# Shaping an antibody Fv against a carrier domain-containing protein

The target is a carrier domain-containing protein, possibly one domain of a longer chain. The binding site spans helices and neighboring loops, with acidic side chains in one area and hydrophobic ones in another.

Target sequence: MERNEVLEQLQGIFRSVLNEPELQLNFDMSTNDIDNWDSITNMTIISEIESRYGIHFKMRDIIKSKNVGDMCDVIIRNS

Starting antibody Fv: VH: QVQLVQSGAEVKKPGASVKVSCKAFGYDFTTQTLHWVRQAPGQGLEWVGWIKPKRGKTNYAQKFQGRVTMTRDTSISTAYMELSRLRSDDTAVYYCARGFFFLFTGLIWGQGTMVTVSS VL: DIQMTQSPSSVSASVGDRVTIACRASESISKGPNWYQQRPGKAPQLLIMAEDILHSGVPSRFSGSGSGTDFTLTINSLQPEDFATYYCQQISSSAVTFGGGTKLEIK

Modelled complex:
């Protein structure tokens, strides 16, 4: 699966979980770029990703991620 | 190399305000949430709130709503916490702390700023 | 807010002892707590992330465990540098809360 395809799918998840239907996600975004993205909503986003891709995020991967791009790379690596 | 350096100790009278600064070194200040945590002498840790430096979004513990203001100046990688209407039980060491991207984990702490409130 | 209750508030132990510190959450949490060590006059330092992940450079004599509402920090073979105060911190809500702390004293 390509990085841009994953990004587009993540955008749908982020829009839904954060209730931000016009959000345009990019690889460089961090929690500081999106006001409603906090520790609680992040765990909900992670749960939705795990369900959709049939993967399990190790806590180590969550901790080391710096932006959306890193999340995409974790998904690709574990799919 | 990552470091948080806080302003010096403050002595204040009841009713005054105090503003503590926290300057970040060694990372992109705008990518990480910064937390403020205080500790009264001989007591435990108490979360005051956080700021997301890039857009200035804040979240304060309910106990401090209406008395605390957190700001930042991204041009000098510095966060500020101002606490108003001080009372003696605000006497504490105030820390700034930074965690990992998605999770508050007090990975990096400032050295602490003692704020003493006495008449 | 999720309240974290630590016990005991203090414990006396000797070098070489095994020490267990408990932390109870007021409601079930899906991710276990962080644990911090604080030496007198110093800022807290991270020991354990999310219940059982040792932070880099932390000796293997430290371990965390638990589930639901009940979590523990264990120090096997206590060393002189381990005499400090220990705090748990829940990570399951946007409002951060800490346990009241456990002071570990020599003898």
């Amino acid at each position: 699966m390509e990085r841009n395809e994953v990004l587009e799918q993540l955008q749908g998840i982020f829009r839904s979980v954060l209730n931000e239907p016009e959000l345009q996600l990019n690889f460089d975004m961090s929690t500081n770029d999106i006001d409603n993205w906090d520790s609680i909503t992040n765990m909900t986003i992670i749960s939705e990703i795990e369900s959709r891709y049939g993967i399990h995020f190790k806590m180590r991967d969550i901790i080391k991620s710096k932006n959306v791009g890193d999340m995409c790379d974790v998904i690709i690596r574990n799919s | 190399q990552v470091q948080l350096v806080q302003s010096g100790a403050e002595v204040k009278k009841p009713g005054a305000s105090v503003k503590v600064s926290c300057k970040a070194f060694g990372y992109d200040f705008t990518t990480q949430t910064l937390h403020w945590v205080r500790q009264a002498p001989g007591q435990g840790l108490e979360w005051v709130g956080w700021i997301k430096p890039k857009r200035g979004k804040t979240n304060y513990a309910q106990k401090f709503q209406g008395r605390v203001t957190m700001t930042r100046d991204t041009s000098i990688s510095t966060a500020y916490m101002e606490l108003s209407r001080l009372r003696s039980d605000d006497t504490a060491v105030y820390y700034c702390a930074r965690g990992f991207f998605f999770l508050f984990t007090g990975l990096i702490w400032g050295q602490g700023t003692m704020v003493t409130v006495s008449s | 807010d999720i309240q974290m209750t630590q016990s005991p508030s203090s414990v006396s132990a000797s070098v070489g002892d095994r020490v267990t510190i408990a932390c109870r959450a007021s409601e079930s949490i899906s991710k276990g707590p962080n644990w911090y060590q604080q030496r007198p006059g110093k800022a807290p330092q991270l020991l354990i992330m999310a219940e059982d992940i040792l932070h880099s450079g932390v000796p293997s004599r430290f371990s965390g465990s638990g589930s639901g509402t009940d979590f523990t920090l264990t120090i096997n073979s206590l060393q002189p540098e381990d005499f400090a105060t220990y705090y748990c911190q829940q990570i399951s809500s946007s409002a951060v809360t800490f346990g009241g702390g456990t002071k570990l004293e020599i003898k």

All structures and binding effects here come from computation, and none has been measured in a laboratory. Antibody residues carry H: for the heavy chain or L: for the light chain, and target residues have no prefix. Numbering runs sequentially along each chain.

At the start, the antibody loop CDR-H2 meets Thr31 through Trp37, while CDR-H3 lays phenylalanines against residues including Trp37 and Ile63. The light chain faces Met43, Met59 and Ile63. Each candidate makes one swap in the parent, the best design so far, and is compared with it.

## L:S92N

Replacing serine with asparagine at this CDR-L3 position is predicted to leave binding about the same. L:Ser92 only grazes Ile40, and the longer amide finds no steady partner, so little seems to be at stake locally. Elsewhere, H:Lys52 loses its hydrogen bond to the Asp35 backbone. The starting design remains the parent.

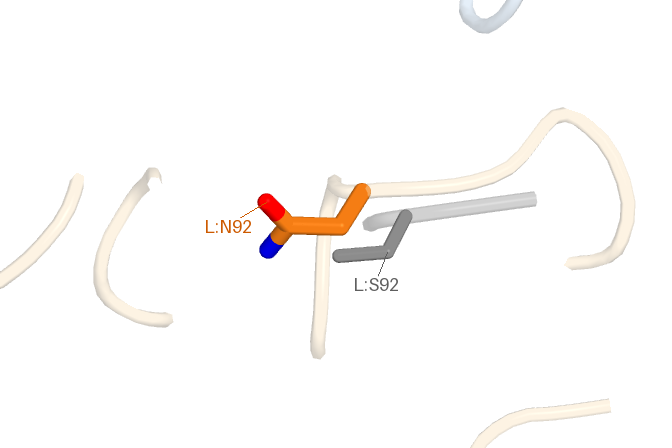
L:S92N is shown with the old side chain gray and the new one orange; target residues, blue in close-ups, are too distant to appear here. The close-ups each come from a single predicted structure, whose polar contacts are dashed; a bond that most other predictions lack is treated as absent in the text.

## H:F101I

Isoleucine in place of this CDR-H3 phenylalanine is predicted to be tolerated, with no clear gain. The ring lies against Ser30, Thr31, Trp37 and Ser65 through Asn67, whereas isoleucine reaches only Thr31. Neighbors may compensate: H:Phe104 meets Met43, and H:Thr105 takes over from H:Phe100 at Ile63. The swap is not kept.

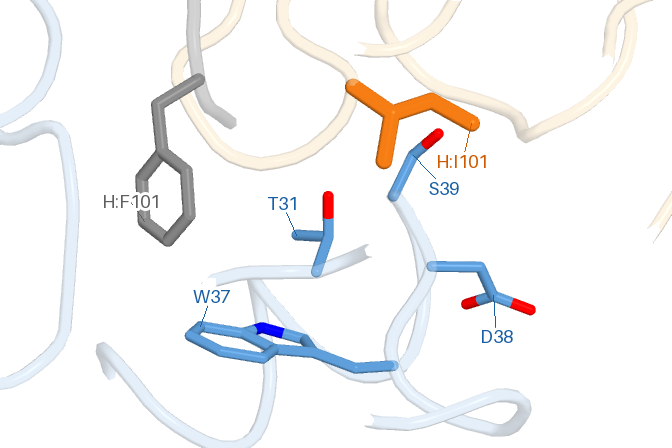
H:F101I is shown near Thr31, Trp37, Asp38 and Ser39, with the old binder laid onto the new pose.

## H:F102N

Changing the next CDR-H3 phenylalanine to asparagine is predicted to improve binding. Packing against Trp37, Asn42 and Ser65 gives way to hydrogen bonds with the backbone of Ile62 and Ile63. H:Phe104 also gains contact with Ile62, while H:Phe100 leaves Ile63. Even hydrophobic residues have polar backbones, and a small amide probably suits this stretch better than a ring does. This candidate becomes the parent.

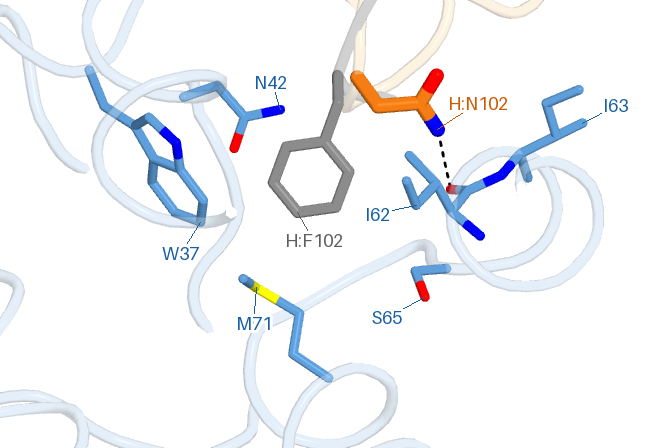
H:F102N appears among Trp37, Asn42, Ile62, Ile63 and Ser65.

## L:K31Y

With tyrosine replacing lysine in CDR-L1, the candidate is expected to be a stronger binder. In the parent, L:Lys31 rests on Met59 alone, while tyrosine covers both Met43 and Met59. Flexible methionines fit well against aromatic rings, and removing a charge from this nonpolar surface may also help. The swap is carried forward.

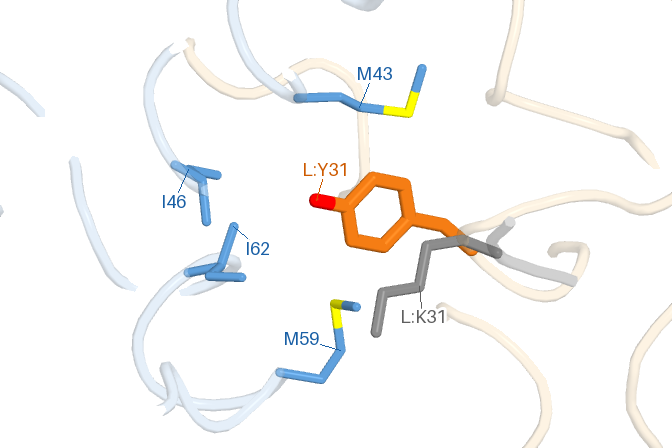
L:K31Y is drawn with Met43, Ile46, Met59 and Ile62.

## H:K52R

Exchanging lysine for arginine in CDR-H2 ranks far worse. H:Lys52 hydrogen-bonds to the backbone of Thr31, Ile34, Asp35 and Trp37 and lies against Thr31 and Asn32. Its compact ammonium tip plausibly fits among those carbonyls better than arginine's broad, flat end. The new complex cannot be modelled reliably, however, so this explanation is tentative. Lysine stays.

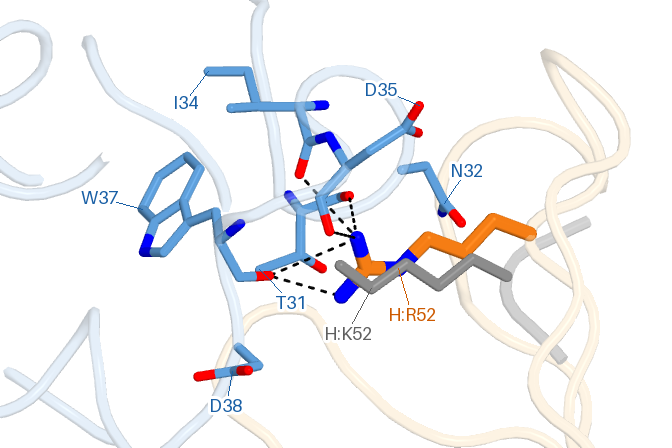
H:K52R is shown beside Thr31, Asn32, Ile34, Asp35 and Trp37.

## H:R55Y

Putting tyrosine in place of this CDR-H2 arginine is predicted to impair binding severely. H:Arg55 forms a salt bridge with Asp35 and leans on Asp33, but neutral tyrosine merely brushes Asn32 and Asp33. In addition, H:Lys54 lets go of Asn32, and H:Lys52 loses its bond to the Ile34 backbone. The charge pair may therefore help seat the whole loop. The parent is retained.

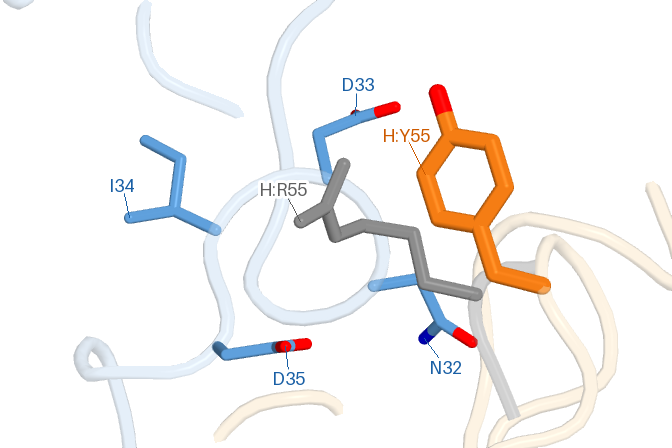
H:R55Y appears alongside Asn32, Asp33, Ile34 and Asp35.

## L:Y31I

Isoleucine in place of the CDR-L1 tyrosine ranks about level with the parent. Both side chains contact Met43 and Met59, suggesting that hydrophobic bulk, aromatic or not, is enough in this setting. CDR-H3 gains contacts with Thr31, Ser39 and Asn42 without a net benefit, and tyrosine remains.

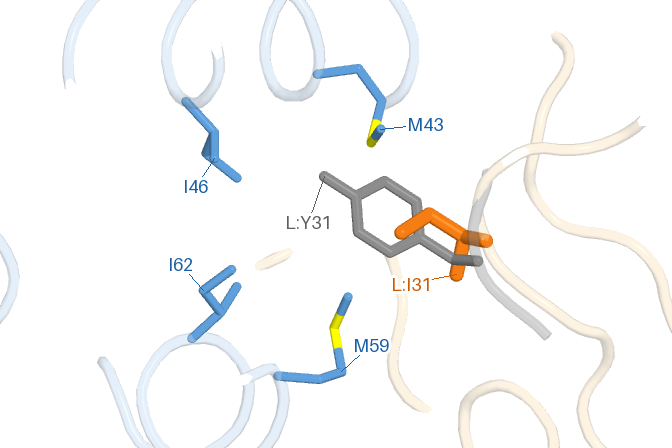
L:Y31I is pictured with Met43, Ile46, Met59 and Ile62.

## H:T33L

Swapping threonine for leucine in CDR-H1 makes little difference to predicted binding. H:Thr33 skims Asn32, and leucine makes only glancing contact with Thr31 and Asn32, apparently burying little despite its size. Nearby, H:Thr31 gains a backbone hydrogen bond to Asn32. The parent is unchanged.

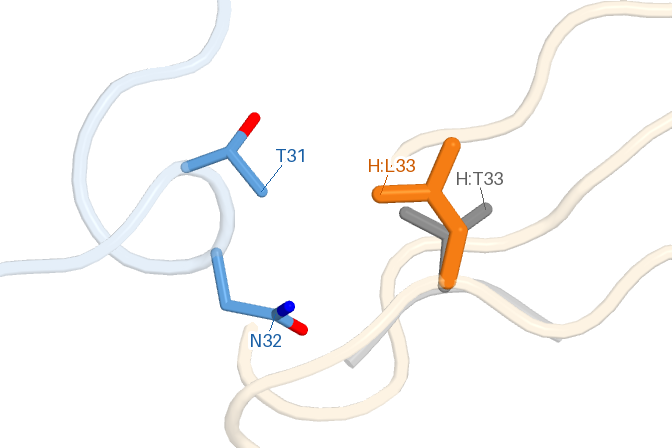
H:T33L is shown next to the target's Thr31 and Asn32.

## L:S30F

Phenylalanine in place of this CDR-L1 serine is predicted to be highly advantageous. Serine hardly reaches Met43, but the ring settles against Met43, Ile46, Met59 and Ile62. Shielding this hydrophobic patch from water is the likely source of the gain.

The adjacent L:Tyr31 now contacts Ser39 and hydrogen-bonds to its backbone, and H:Arg55 adds packing against Asp35, although L:Ile53 leaves Met59. This candidate is the new parent.

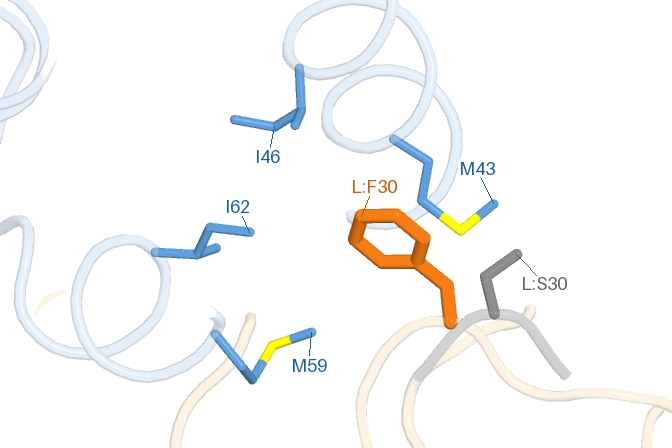
L:S30F is drawn among Met43, Ile46, Met59 and Ile62.

## L:F30L

With leucine at the same position, the candidate is expected to be a much weaker binder. Leucine holds none of the ring's contacts steadily, and L:Tyr31 loses its hydrogen bonds to Ser39 and Asn42. H:Phe101 gains packing on Ser30, Thr31 and Trp37, which does not make up the loss. Hydrophobicity alone seems insufficient without the ring's reach and shape, so phenylalanine is kept.

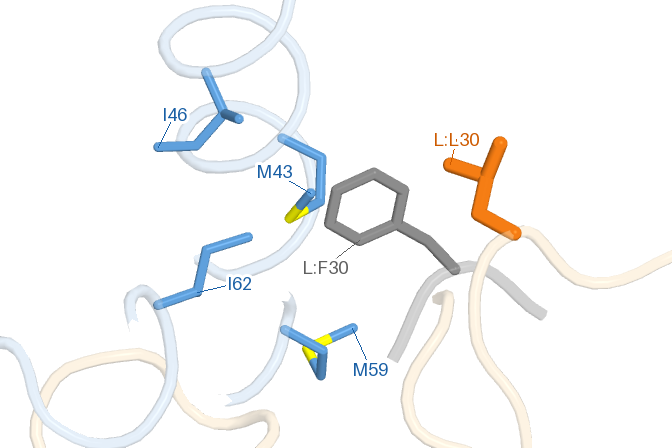
L:F30L appears with Met43, Ile46, Met59 and Ile62.

## L:S93Y

A serine-to-tyrosine swap in CDR-L3 ranks far worse. Locally it looks attractive: serine has only faint contact with Ser39 and Ile40, whereas tyrosine packs against Ile40 and makes a backbone hydrogen bond to Ser39. Yet L:Tyr31 and L:Ile91 both lose their own hydrogen bonds to Ser39. The new residue may displace a better arrangement, though the contacts do not fully explain so large a drop. Serine stays.

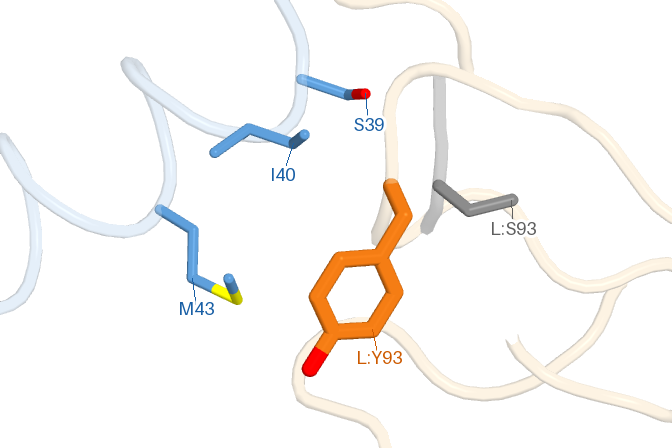
L:S93Y is shown near Ser39, Ile40 and Met43.

## L:I53V

Shortening this CDR-L2 isoleucine to valine is predicted to be tolerated, leaving the ranking about the same. Valine preserves the contact with Arg60 and adds one with Ile63. Both side chains are branched and nonpolar, and the extra carbon seems unimportant. The swap is not carried forward.

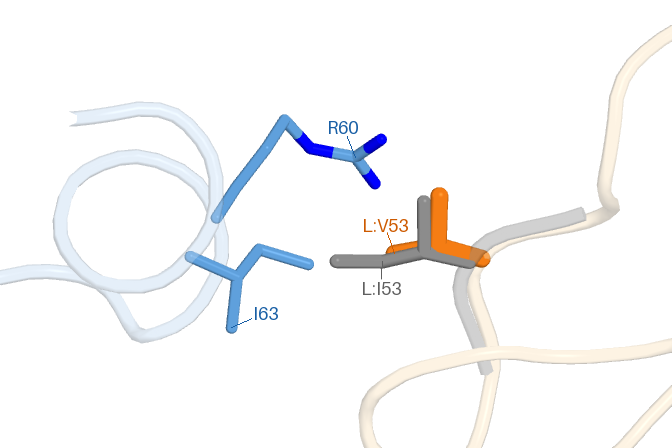
L:I53V is pictured beside Arg60 and Ile63.

## L:Y31N

Replacing the CDR-L1 tyrosine with asparagine is predicted to be very damaging. Tyrosine packs against Ser39, Met43 and Met59 and hydrogen-bonds to Asn42 and the Ser39 backbone, while asparagine retains only Met59. L:Phe30 also slips off Ile46 and Ile62, and L:Ile91 loses its bond to Ser39. Since isoleucine is tolerated in an earlier parent, lost hydrophobic bulk probably matters alongside the lost hydrogen bonds. The parent stands.

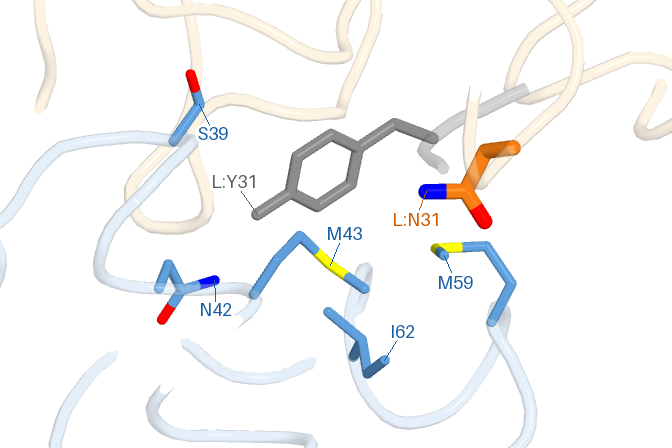
L:Y31N is drawn with Ser39, Asn42, Met43, Met59 and Ile62.

## L:F30R

The candidate with arginine replacing the CDR-L1 phenylalanine is far inferior by the score. Arginine forms a salt bridge with Glu50 but leaves the hydrophobic patch. As with leucine, L:Tyr31 loses its bonds to Ser39 and Asn42 while H:Phe101 gains contacts. A surface charge pair, competing with water, seems a poor trade for a well-packed ring. Phenylalanine remains.

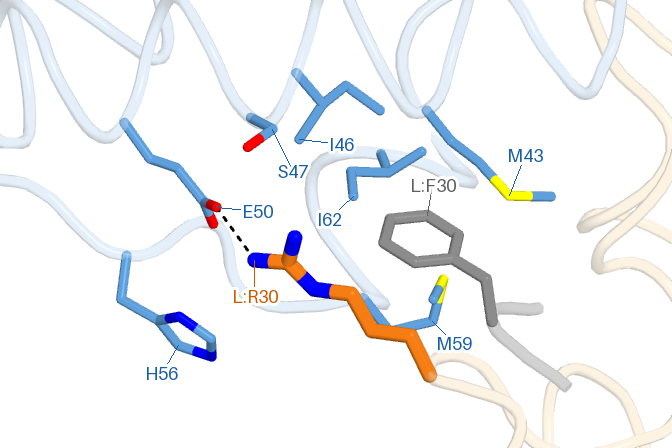
L:F30R appears with Met43, Ile46, Glu50, Met59 and Ile62.

## H:K52R with L:Phe30 present

The lysine-to-arginine swap in CDR-H2, made in the current parent, is again predicted to impair binding greatly. This time arginine hydrogen-bonds to the backbone of the same residues as lysine and loses only the packing on Asn32. That small difference hardly accounts for the penalty, which may reflect poorer bond geometry or crowding. Lysine is kept.

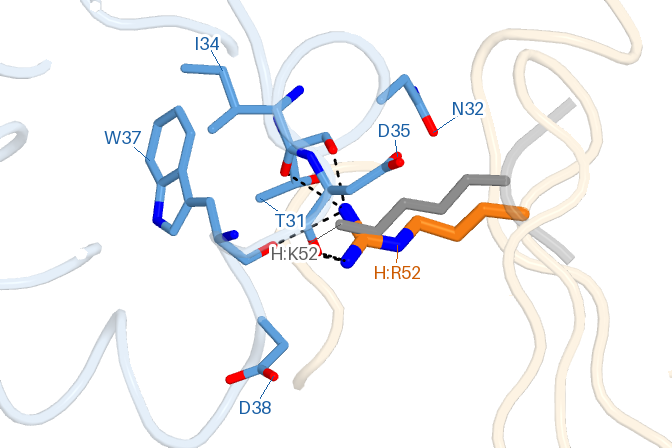
H:K52R is shown in this parent with Thr31, Asn32, Ile34, Asp35 and Trp37.

## H:F102N, L:K31Y and L:S30F together

The best design of the series carries these three swaps and ranks far better than the start. Its interface is modelled with confidence, though actual binding is untested.

Final sequence: VH: QVQLVQSGAEVKKPGASVKVSCKAFGYDFTTQTLHWVRQAPGQGLEWVGWIKPKRGKTNYAQKFQGRVTMTRDTSISTAYMELSRLRSDDTAVYYCARGFFNLFTGLIWGQGTMVTVSS VL: DIQMTQSPSSVSASVGDRVTIACRASESIFYGPNWYQQRPGKAPQLLIMAEDILHSGVPSRFSGSGSGTDFTLTINSLQPEDFATYYCQQISSSAVTFGGGTKLEIK

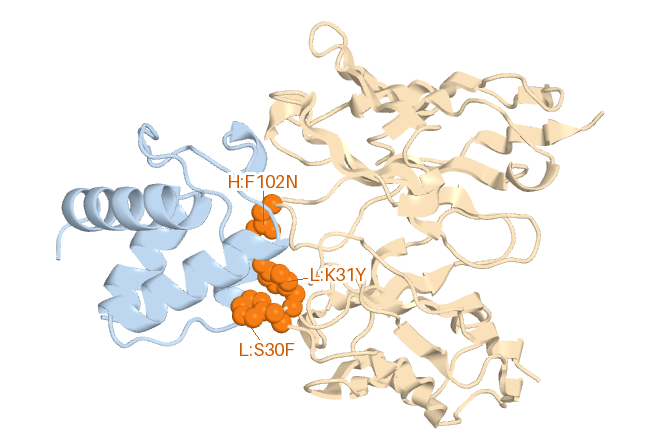
The whole complex shows the target in pale blue and the binder in pale orange, with side chains that differ from the start as orange spheres.

## What this target wants from a binder

On the patch formed by Met43, Ile46, Met59 and Ile62, the predictions favor large nonpolar side chains from CDR-L1. L:Phe30 far outranks serine, leucine and arginine. Its neighbor is best kept bulky and largely hydrophobic, and L:Tyr31 also offers hydrogen bonds to Ser39 and Asn42.

At the acidic stretch, they favor positive charges in CDR-H2, with H:Lys52 bonding to the target backbone and H:Arg55 pairing with Asp35. H:Lys54 pairs with Asp33, though no swap tests it. In CDR-H3, the small, polar H:Asn102 is preferred to phenylalanine and bonds to the Ser65 backbone in the final model.

The swaps tried at H:Thr33, H:Phe101, L:Ile53 and L:Ser92 change little. The predictions argue against treating arginine as equivalent to H:Lys52, giving up the Asp35 salt bridge, putting short polar or charged residues on the hydrophobic patch, and enlarging L:Ser93 at the expense of its neighbors' hydrogen bonds.